# Antibody Fv variants against an HMA domain-containing protein

The target is an HMA domain-containing protein from Pseudomonadota.

Target sequence: MSAATVHTFQVEGMTCQHCVKAVTEAVKAVDASAEVKVQLSSGVVQVTSAQSDDALIIAIAEAGYGAGLA

Starting Fv, with heavy (HC) and light (LC) chains each numbered sequentially: VH: QVQLVQSGAEVKKPGASVKVSCKASGYTFTLFPIHWVRQAPGQGLEWMGRIRPSNGATKYAPRLQDRVTMTRDTSTSTVYMELSSLRSEDTAVYYCARIELSGGWGTMSLAYWGQGTTVTVSS VL: DVVMTQSPLSLPVTLGQPASISCKSSQSVLNGDTTNNLNWFQQRPGQSPRRLIYKASTRASGVPDRFSGSGSGTDFTLKISRVEAEDVGVYYCMQSYEFPLTFGQGTRLEIK

A model of the two together, with the target as the first chain:
Amino acid sequence: MSAATVHTFQVEGMTCQHCVKAVTEAVKAVDASAEVKVQLSSGVVQVTSAQSDDALIIAIAEAGYGAGLA
Amino acid sequence: QVQLVQSGAEVKKPGASVKVSCKASGYTFTLFPIHWVRQAPGQGLEWMGRIRPSNGATKYAPRLQDRVTMTRDTSTSTVYMELSSLRSEDTAVYYCARIELSGGWGTMSLAYWGQGTTVTVSS
Amino acid sequence: DVVMTQSPLSLPVTLGQPASISCKSSQSVLNGDTTNNLNWFQQRPGQSPRRLIYKASTRASGVPDRFSGSGSGTDFTLKISRVEAEDVGVYYCMQSYEFPLTFGQGTRLEIK
């Protein structure tokens, strides 16, 4: 069962809504059906996706934002 | 250990096409984008594009987008870069490269490089 | 495209002496005041490029501590504290802030 799960990441460098959009678009480029919730104050990003942690981390890194599990 | 092993040297005439391969091993092939970078003799490095092996999605340098095609074969863990309508200025060493995921952190940086493939375009 | 400009383009250095290479970007490569998307590569004669530094100042695994990177935004520096014979080669900076990825022209380091 490849059900979507909630992934929680710490993401560096997100300081504005433009950054939120860039991270969200990066995630959706590997999973168009992903749900992305961003807490700007903490830099925490929650992604609901069937993709692995590593795939999502790499997608966010391609957008220029360092990322790892929270 | 991560390895990127490229196909052998090629000699081509102007107007032809070349297809260079990059075979990956030592990691989960579909997780990491593969980038292509070339270097003309005595010159600097030029980024050509990258491909995501999981879904085949590509990003190409604007200067080359009309002539470059990147594909992959997940069954052989191999990426291909094809450059068409070759000119003498396409004479270069062509490298494939991969980013790193270290200690659970991902950064956009070309950490691993293939050995290079020399393509010579001459009449 | 982000233009990367290196100086000097040729750098003769006496063995054991320090070396310093500048890289300037045409626009900031800093994300959110924290992450500089600036990388340094070494290319020894006849070899593939080798990553030295990423995120402007983080040394890659296996790179000697005589190599260090500094700078932020648009101005970056690679330093070699004591040049050794094996350091001969060409050094490139690269921005990874946006596509297309772009490199500096390269700095040729040679022993005089």
């Amino acid at each position: 069962m490849s059900a979507a799960t909630v992934h929680t990441f710490q993401v560096e460098g997100m300081t504005c809504q433009h950054c939120v959009k860039a991270v969200t678009e990066a995630v959706k480029a590997v999973d168009a059906s992903a749900e992305v919730k961003v807490q700007l104050s903490s830099g925490v990003v929650q992604v609901t996706s069937a993709q692995s942690d590593d795939a999502l981390i790499i997608a966010i890194a391609e957008a220029g934002y360092g990322a790892g599990l929270a | 250990q991560v390895q990127l092993v490229q196909s052998g040297a090629e000699v081509k005439k102007p107007g032809a096409s070349v297809k260079v391969s990059c075979k990956a091993s030592g990691y989960t092939f579909t997780l990491f984008p593969i980038h292509w970078v070339r270097q003309a003799p005595g010159q600097g490095l030029e980024w050509m594009g990258r491909i995501r092996p999981s879904n085949g999605a590509t990003k190409y340098a604007p200067r080359l987008q009309d002539r470059v095609t990147m594909t992959r074969d997940t069954s052989t863990s191999t990426v291909y870069m094809e450059l068409s309508s070759l000119r003498s200025e396409d004479t270069a060493v062509y490298y494939c490269a991969r980013i790193e995921l270290s200690g659970g952190w991902g950064t956009m940086s070309l950490a691993y490089w293939g050995q290079g493939t020399t393509v010579t375009v001459s009449s | 495209d982000v233009v990367m400009t290196q100086s000097p383009l040729s750098l003769p250095v006496t063995l054991g002496q320090p070396a310093s290479i500048s890289c300037k970007s045409s626009q900031s490569v800093l994300n959110g005041d924290t992450t500089n998307n600036l990388n340094w590569f070494q290319q020894r004669p006849g070899q593939s490029p080798r990553r030295l530094i990423y995120k402007a100042s983080t040394r890659a695994s296996g790179v000697p501590d005589r190599f260090s990177g500094s700078g932020s935004g648009t101005d970056f520096t690679l330093k070699i504290s004591r040049v050794e014979a094996e350091d001969v080669g060409v050094y490139y900076c690269m921005q990874s802030y946006e596509f297309p990825l772009t490199f500096g022209q390269g700095t040729r380091l040679e022993i005089k």

Every structure and outcome here is a computed prediction, not a measurement.

## Design 1: HC isoleucine 99 to leucine, LC asparagine 31 to aspartate

In the starting Fv, our first incumbent, HC Ile99 grazes target Ile58. LC Asn31 hydrogen-bonds to the backbone of target Gly64 and rests against Tyr65.

Predicted engagement of the target wanes with these replacements, and both are dropped. The model cannot place the binder reliably. Aspartate lacks asparagine's hydrogen-bond donor, which may matter, but either replacement could be responsible.

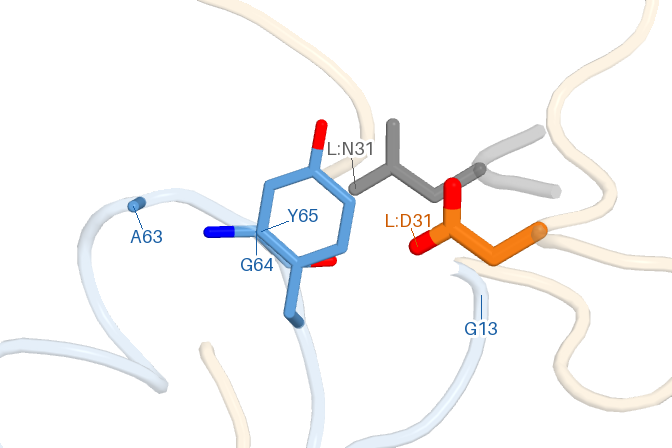
LC asparagine 31 to aspartate, with the old side chain gray, the new one orange, and target Gly13, Gly64 and Tyr65 blue. The close-ups each come from a single predicted structure, whose polar contacts are dashed; some don't hold up in repeat predictions, and the text doesn't count them.

## Design 2: HC tryptophan 105 to asparagine

HC Trp105, in CDR-H3, lies across target Glu12, Gly66, Ala67 and Gly68.

Modelled binding deteriorates sharply with asparagine, so tryptophan stays. No dependable complex emerges. Glycine and alanine leave the target's backbone accessible, and a broad ring probably covers that surface as a small amide cannot.

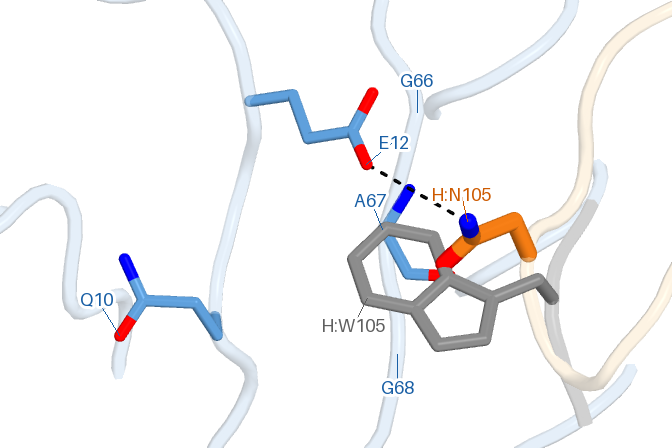
HC tryptophan 105 to asparagine, beside target Glu12, Gly66, Ala67 and Gly68.

## Design 3: HC glycine 106 to phenylalanine

HC Gly106, also in CDR-H3, makes a backbone-to-backbone hydrogen bond with target Ala67.

The expected effect on affinity is strongly detrimental, and the incumbent stands. The binder's placement is uncertain, but where backbones approach this closely, a phenyl ring may have no room.

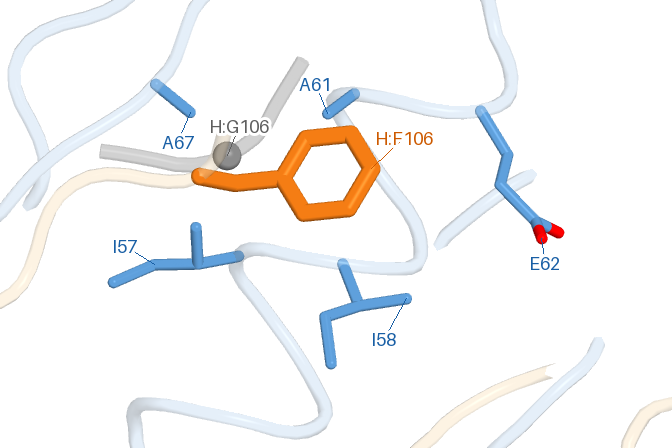
HC glycine 106 to phenylalanine, near target Ile57, Ile58, Ala61 and Ala67.

## Design 4: HC glycine 106 to alanine

The same glycine, bonded through its backbone to target Ala67, now receives a methyl group.

The result is predicted to be a much tighter binder and becomes the incumbent. The backbone bond survives, and HC His35 gains a hydrogen bond to target Glu62. Meanwhile, HC Pro33 leaves target Ile58, HC Arg52 loses its salt bridge to target Glu62, and LC Gly32 loses its backbone bond to target Gly13.

These contacts do not explain so large a gain. A methyl may fill a space too small for phenylalanine, or steady the loop by restricting its backbone.

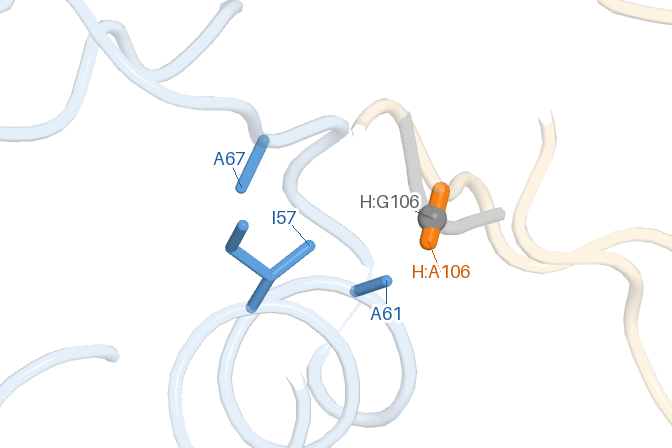
HC glycine 106 to alanine, near target Ile57, Ala61 and Ala67.

## Design 5: HC isoleucine 99 to proline

In the new incumbent, HC Ile99 of CDR-H3 leans against target Glu62.

Computed engagement by the proline variant falls steeply, and it is set aside. There is no trustworthy structure to inspect. Proline removes a backbone NH and constrains the chain, which could distort the base of the loop.

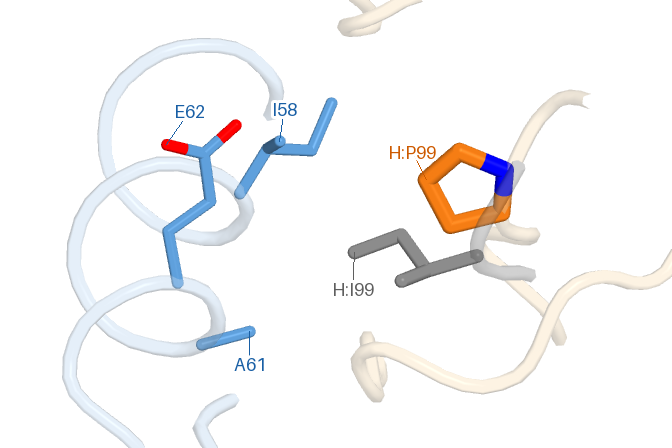
HC isoleucine 99 to proline, with target Ile58, Ala61 and Glu62.

## Design 6: HC leucine 31 to arginine

HC Leu31, in CDR-H1, sits against Asp54 and Ala55 on a target helix.

Predicted binding deteriorates greatly, so leucine is kept. Arginine forms a salt bridge with target Asp54 but gives up leucine's packing. HC Pro33 and Ile99 pick up target Ile58, while target Glu62 trades HC Pro33 and His35 for HC Arg52. A salt bridge must repay the cost of stripping water from its charges, and here it seems a poor substitute for nonpolar contact.

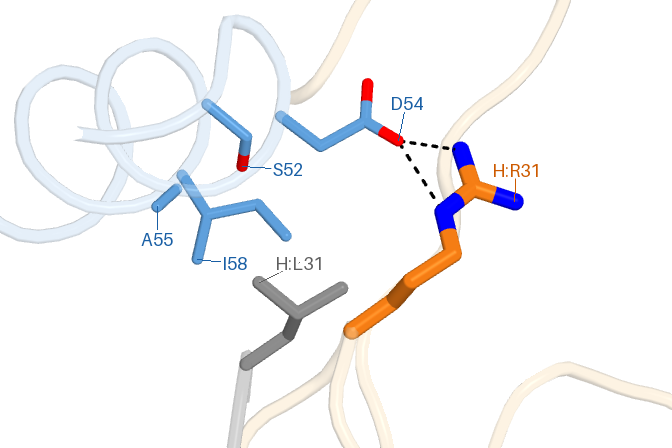
HC leucine 31 to arginine, beside target Ser52, Asp54, Ala55 and Ile58.

## Design 7: LC asparagine 31 to arginine

LC Asn31, in CDR-L1, hydrogen-bonds to the backbone of target Gly64 and contacts Tyr65.

The predicted effect on affinity is beneficial, and arginine joins HC Ala106 in the incumbent. It keeps asparagine's interactions, adds packing against target Gly13 and Gly64, and hydrogen-bonds to Tyr65. Its length and donor-rich tip probably help it span these neighboring target loops.

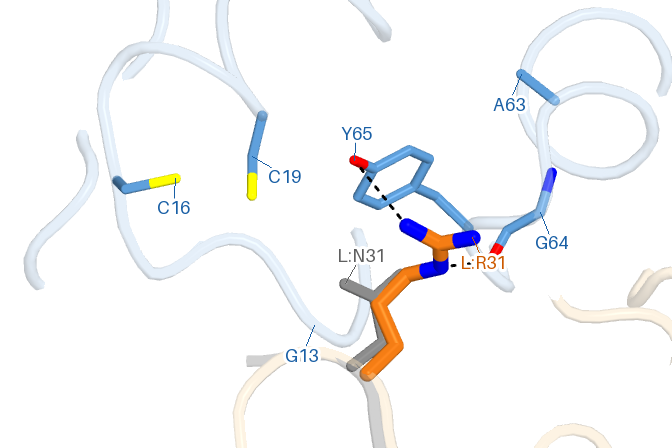
LC asparagine 31 to arginine, among target Gly13, Cys16, Cys19, Gly64 and Tyr65.

## Design 8: HC leucine 31 to glutamine, LC threonine 34 to alanine

HC Leu31 contacts target Asp54 and Ala55, while LC Thr34 only brushes target Gly13.

This pair yields a looser predicted binder than the incumbent and is discarded. Glutamine merely skims target Ser52, Asp54 and Ile58, and alanine remains marginal at Gly13. Among other shifts, LC Arg31 loses its hydrogen bond to target Tyr65. Losing leucine's packing would fit design 6, although the replacements cannot be separated here.

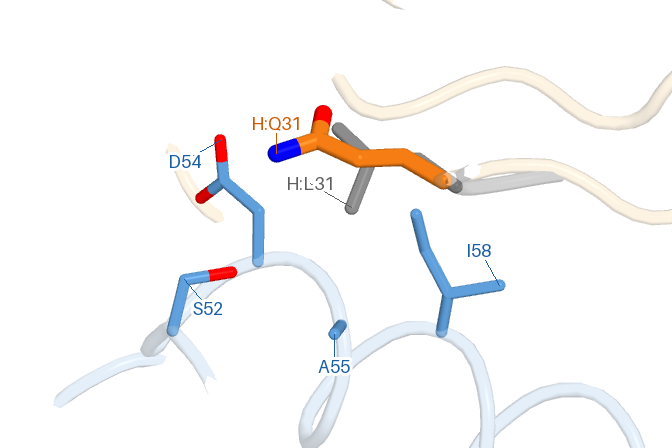
HC leucine 31 to glutamine, beside target Ser52, Asp54, Ala55 and Ile58.

## Design 9: LC arginine 31 to glutamate

LC Arg31 lies along target Gly13, Gly64 and Tyr65, hydrogen-bonding to Tyr65 and the Gly64 backbone.

Engagement is predicted to wane with glutamate, so arginine remains. Glutamate retains the interactions with target Gly13 and Tyr65 but loses Gly64. A carboxylate cannot donate to a backbone carbonyl and may be repelled by it, an interpretation that also fits the aspartate in design 1.

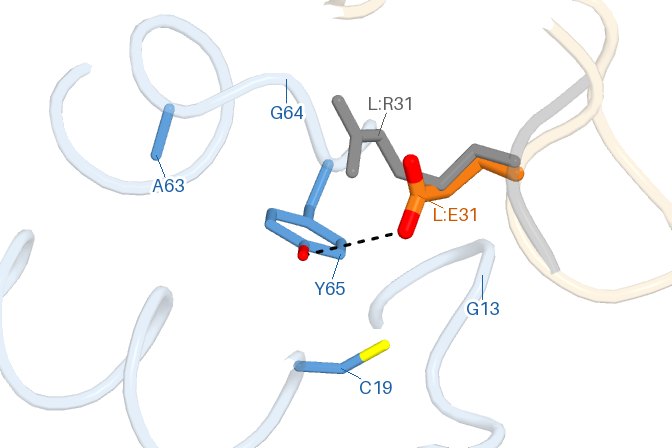
LC arginine 31 to glutamate, near target Gly13, Gly64 and Tyr65.

## Design 10: HC phenylalanine 32 to valine, LC lysine 55 to glutamine

HC Phe32, in CDR-H1, presses against target Ile58. LC Lys55, in CDR-L2, forms a salt bridge with target Glu12.

Modelled binding becomes far weaker, and neither replacement is retained. Valine makes no lasting target contact, and glutamine reduces the salt bridge to a hydrogen bond. Other contacts rearrange, with HC Leu31 leaving target Ala55 and HC His35 releasing target Glu62. Lost hydrophobic reach, lost charge pairing or both could be responsible.

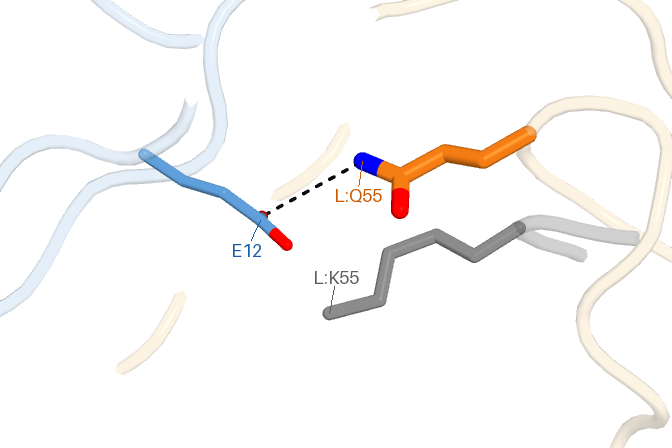
LC lysine 55 to glutamine, opposite target Glu12.

## Design 11: HC isoleucine 99 to methionine, LC arginine 31 to leucine

HC Ile99 contacts target Glu62, and LC Arg31 spans target Gly13, Gly64 and Tyr65.

No appreciable effect on affinity is expected, and the incumbent holds. Methionine reaches target Ala61 as well as Glu62. Leucine rests against target Gly13 and Tyr65 without hydrogen bonds. Target Glu62 exchanges its bond to HC His35 for salt bridges with HC Arg50 and Arg52. Packing may supply much of what LC position 31 needs, or gains elsewhere may offset a loss there.

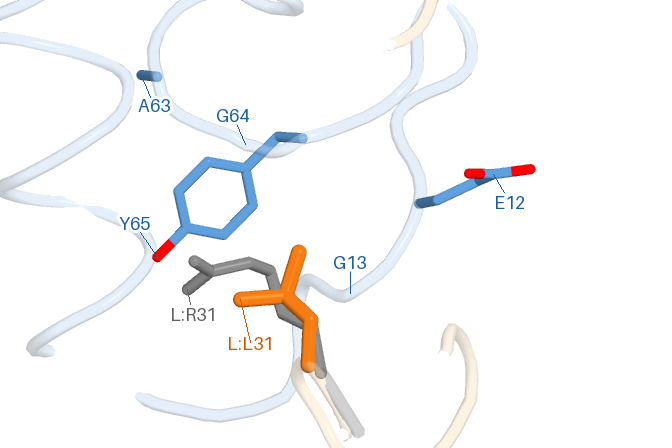
LC arginine 31 to leucine, near target Gly13, Gly64 and Tyr65.

## Design 12: HC alanine 106 to tryptophan, LC threonine 34 to phenylalanine

HC Ala106 pairs its backbone with that of target Ala67, and LC Thr34 lightly touches target Gly13.

The variant is predicted to bind far more loosely than the incumbent and is dropped. The model settles on no reliable arrangement. Crowding at HC position 106 would agree with design 3, though the LC replacement may contribute.

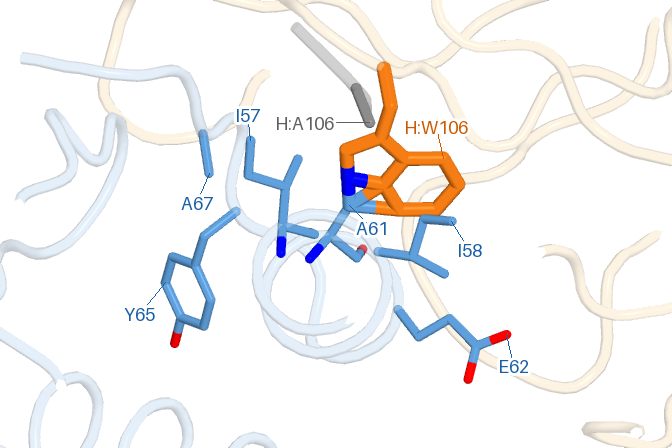
HC alanine 106 to tryptophan, among target Ile57, Ile58, Ala61 and Ala67.

## Design 13: HC threonine 107 to histidine, LC phenylalanine 99 to tyrosine

HC Thr107, in CDR-H3, grazes target Ala61 and Gly66. LC Phe99, in CDR-L3, just reaches target Glu62.

Predicted engagement intensifies, and both replacements enter the incumbent. Histidine hydrogen-bonds to target Glu12 and lies against Gly66, while tyrosine bonds to the side chain and backbone of target Glu62. LC Thr35 gains packing against target Glu12, and LC Asn37 bonds to the backbone of target Gly64, where LC Arg31 loses its packing. Turning marginal contacts into hydrogen bonds probably helps, but neither replacement can be credited alone.

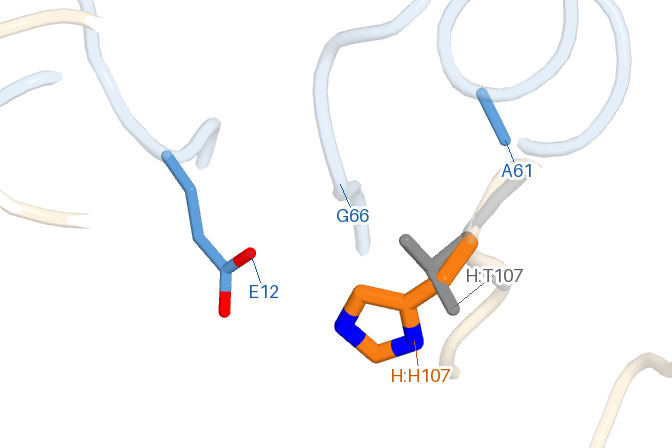
HC threonine 107 to histidine, with target Glu12, Ala61 and Gly66.

## Design 14: HC isoleucine 99 to arginine

HC Ile99 still rests against target Glu62.

Computed binding deteriorates severely, so isoleucine stays. The new arginine and HC Arg50 both form salt bridges with target Glu62, but HC His35 loses its bond there. Target Glu12 also loses its hydrogen bond to HC His107 and its packing with LC Thr35. A long, charged side chain probably disrupts a site where the glutamate already has partners.

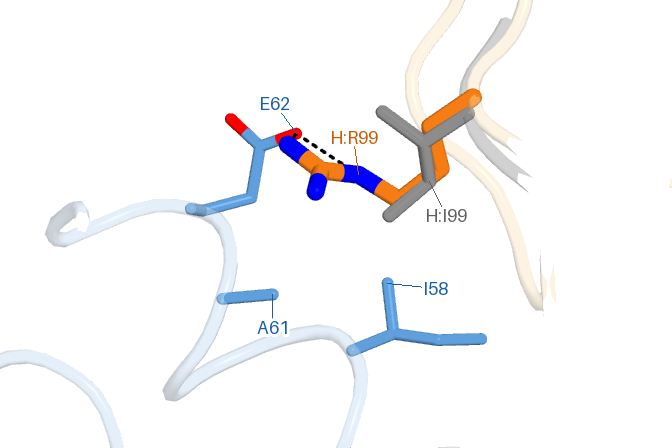
HC isoleucine 99 to arginine, with target Ile58, Ala61 and Glu62.

## Design 15: HC proline 33 to tyrosine

HC Pro33, in CDR-H1, also contacts target Glu62.

Little effect on affinity is expected, and proline is retained. Tyrosine covers target Ile58 as well as Glu62, and HC Arg52 gains packing and a hydrogen bond at target Ala29. The contacts do not explain why these additions bring no predicted benefit.

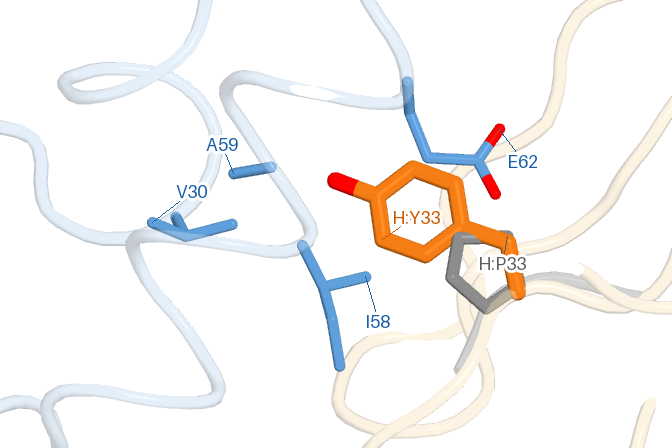
HC proline 33 to tyrosine, near target Val30, Ile58, Ala59 and Glu62.

## The best design and what the target wants

Design 13 ranks best and is predicted to bind far more tightly than the starting Fv. It carries HC glycine 106 to alanine, HC threonine 107 to histidine, LC asparagine 31 to arginine and LC phenylalanine 99 to tyrosine.

Final sequence: VH: QVQLVQSGAEVKKPGASVKVSCKASGYTFTLFPIHWVRQAPGQGLEWMGRIRPSNGATKYAPRLQDRVTMTRDTSTSTVYMELSSLRSEDTAVYYCARIELSGGWAHMSLAYWGQGTTVTVSS VL: DVVMTQSPLSLPVTLGQPASISCKSSQSVLRGDTTNNLNWFQQRPGQSPRRLIYKASTRASGVPDRFSGSGSGTDFTLKISRVEAEDVGVYYCMQSYEYPLTFGQGTRLEIK

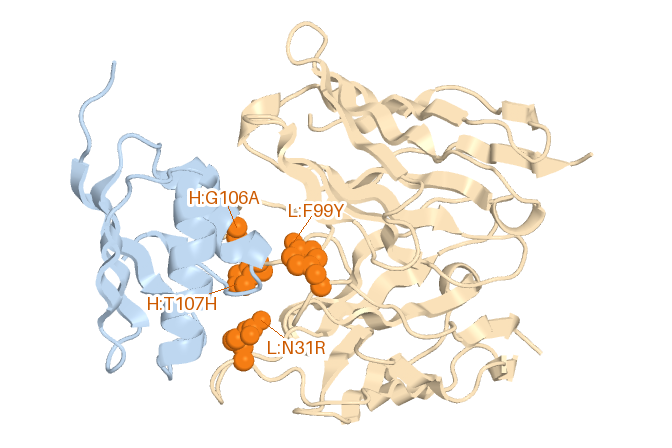
The final complex, with the target pale blue, the binder pale orange, and side chains that differ from the start as orange spheres.

The predictions favor a CDR-H3 fitted closely to target Gly66 through Gly68, with a broad aromatic at HC 105 and alanine at HC 106. Along the target helix from Asp54 to Glu62, they favor nonpolar packing from HC Leu31 and Ile99, and possibly Phe32. At target Gly13, Gly64 and Tyr65, they favor the reach of LC Arg31, although leucine is tolerated alongside HC Met99.

The preferred design also gives the target's glutamates polar partners: HC His107 and LC Lys55 for Glu12, and HC His35 and LC Tyr99 for Glu62. None of these is tested alone.

The predictions disfavor bulky rings at HC 106, a small amide at HC 105, proline or arginine at HC 99, arginine at HC 31 and negative charge at LC 31. Despite the target's acidic side chains, they favor keeping nonpolar packing on its helix over trading that packing for a salt bridge.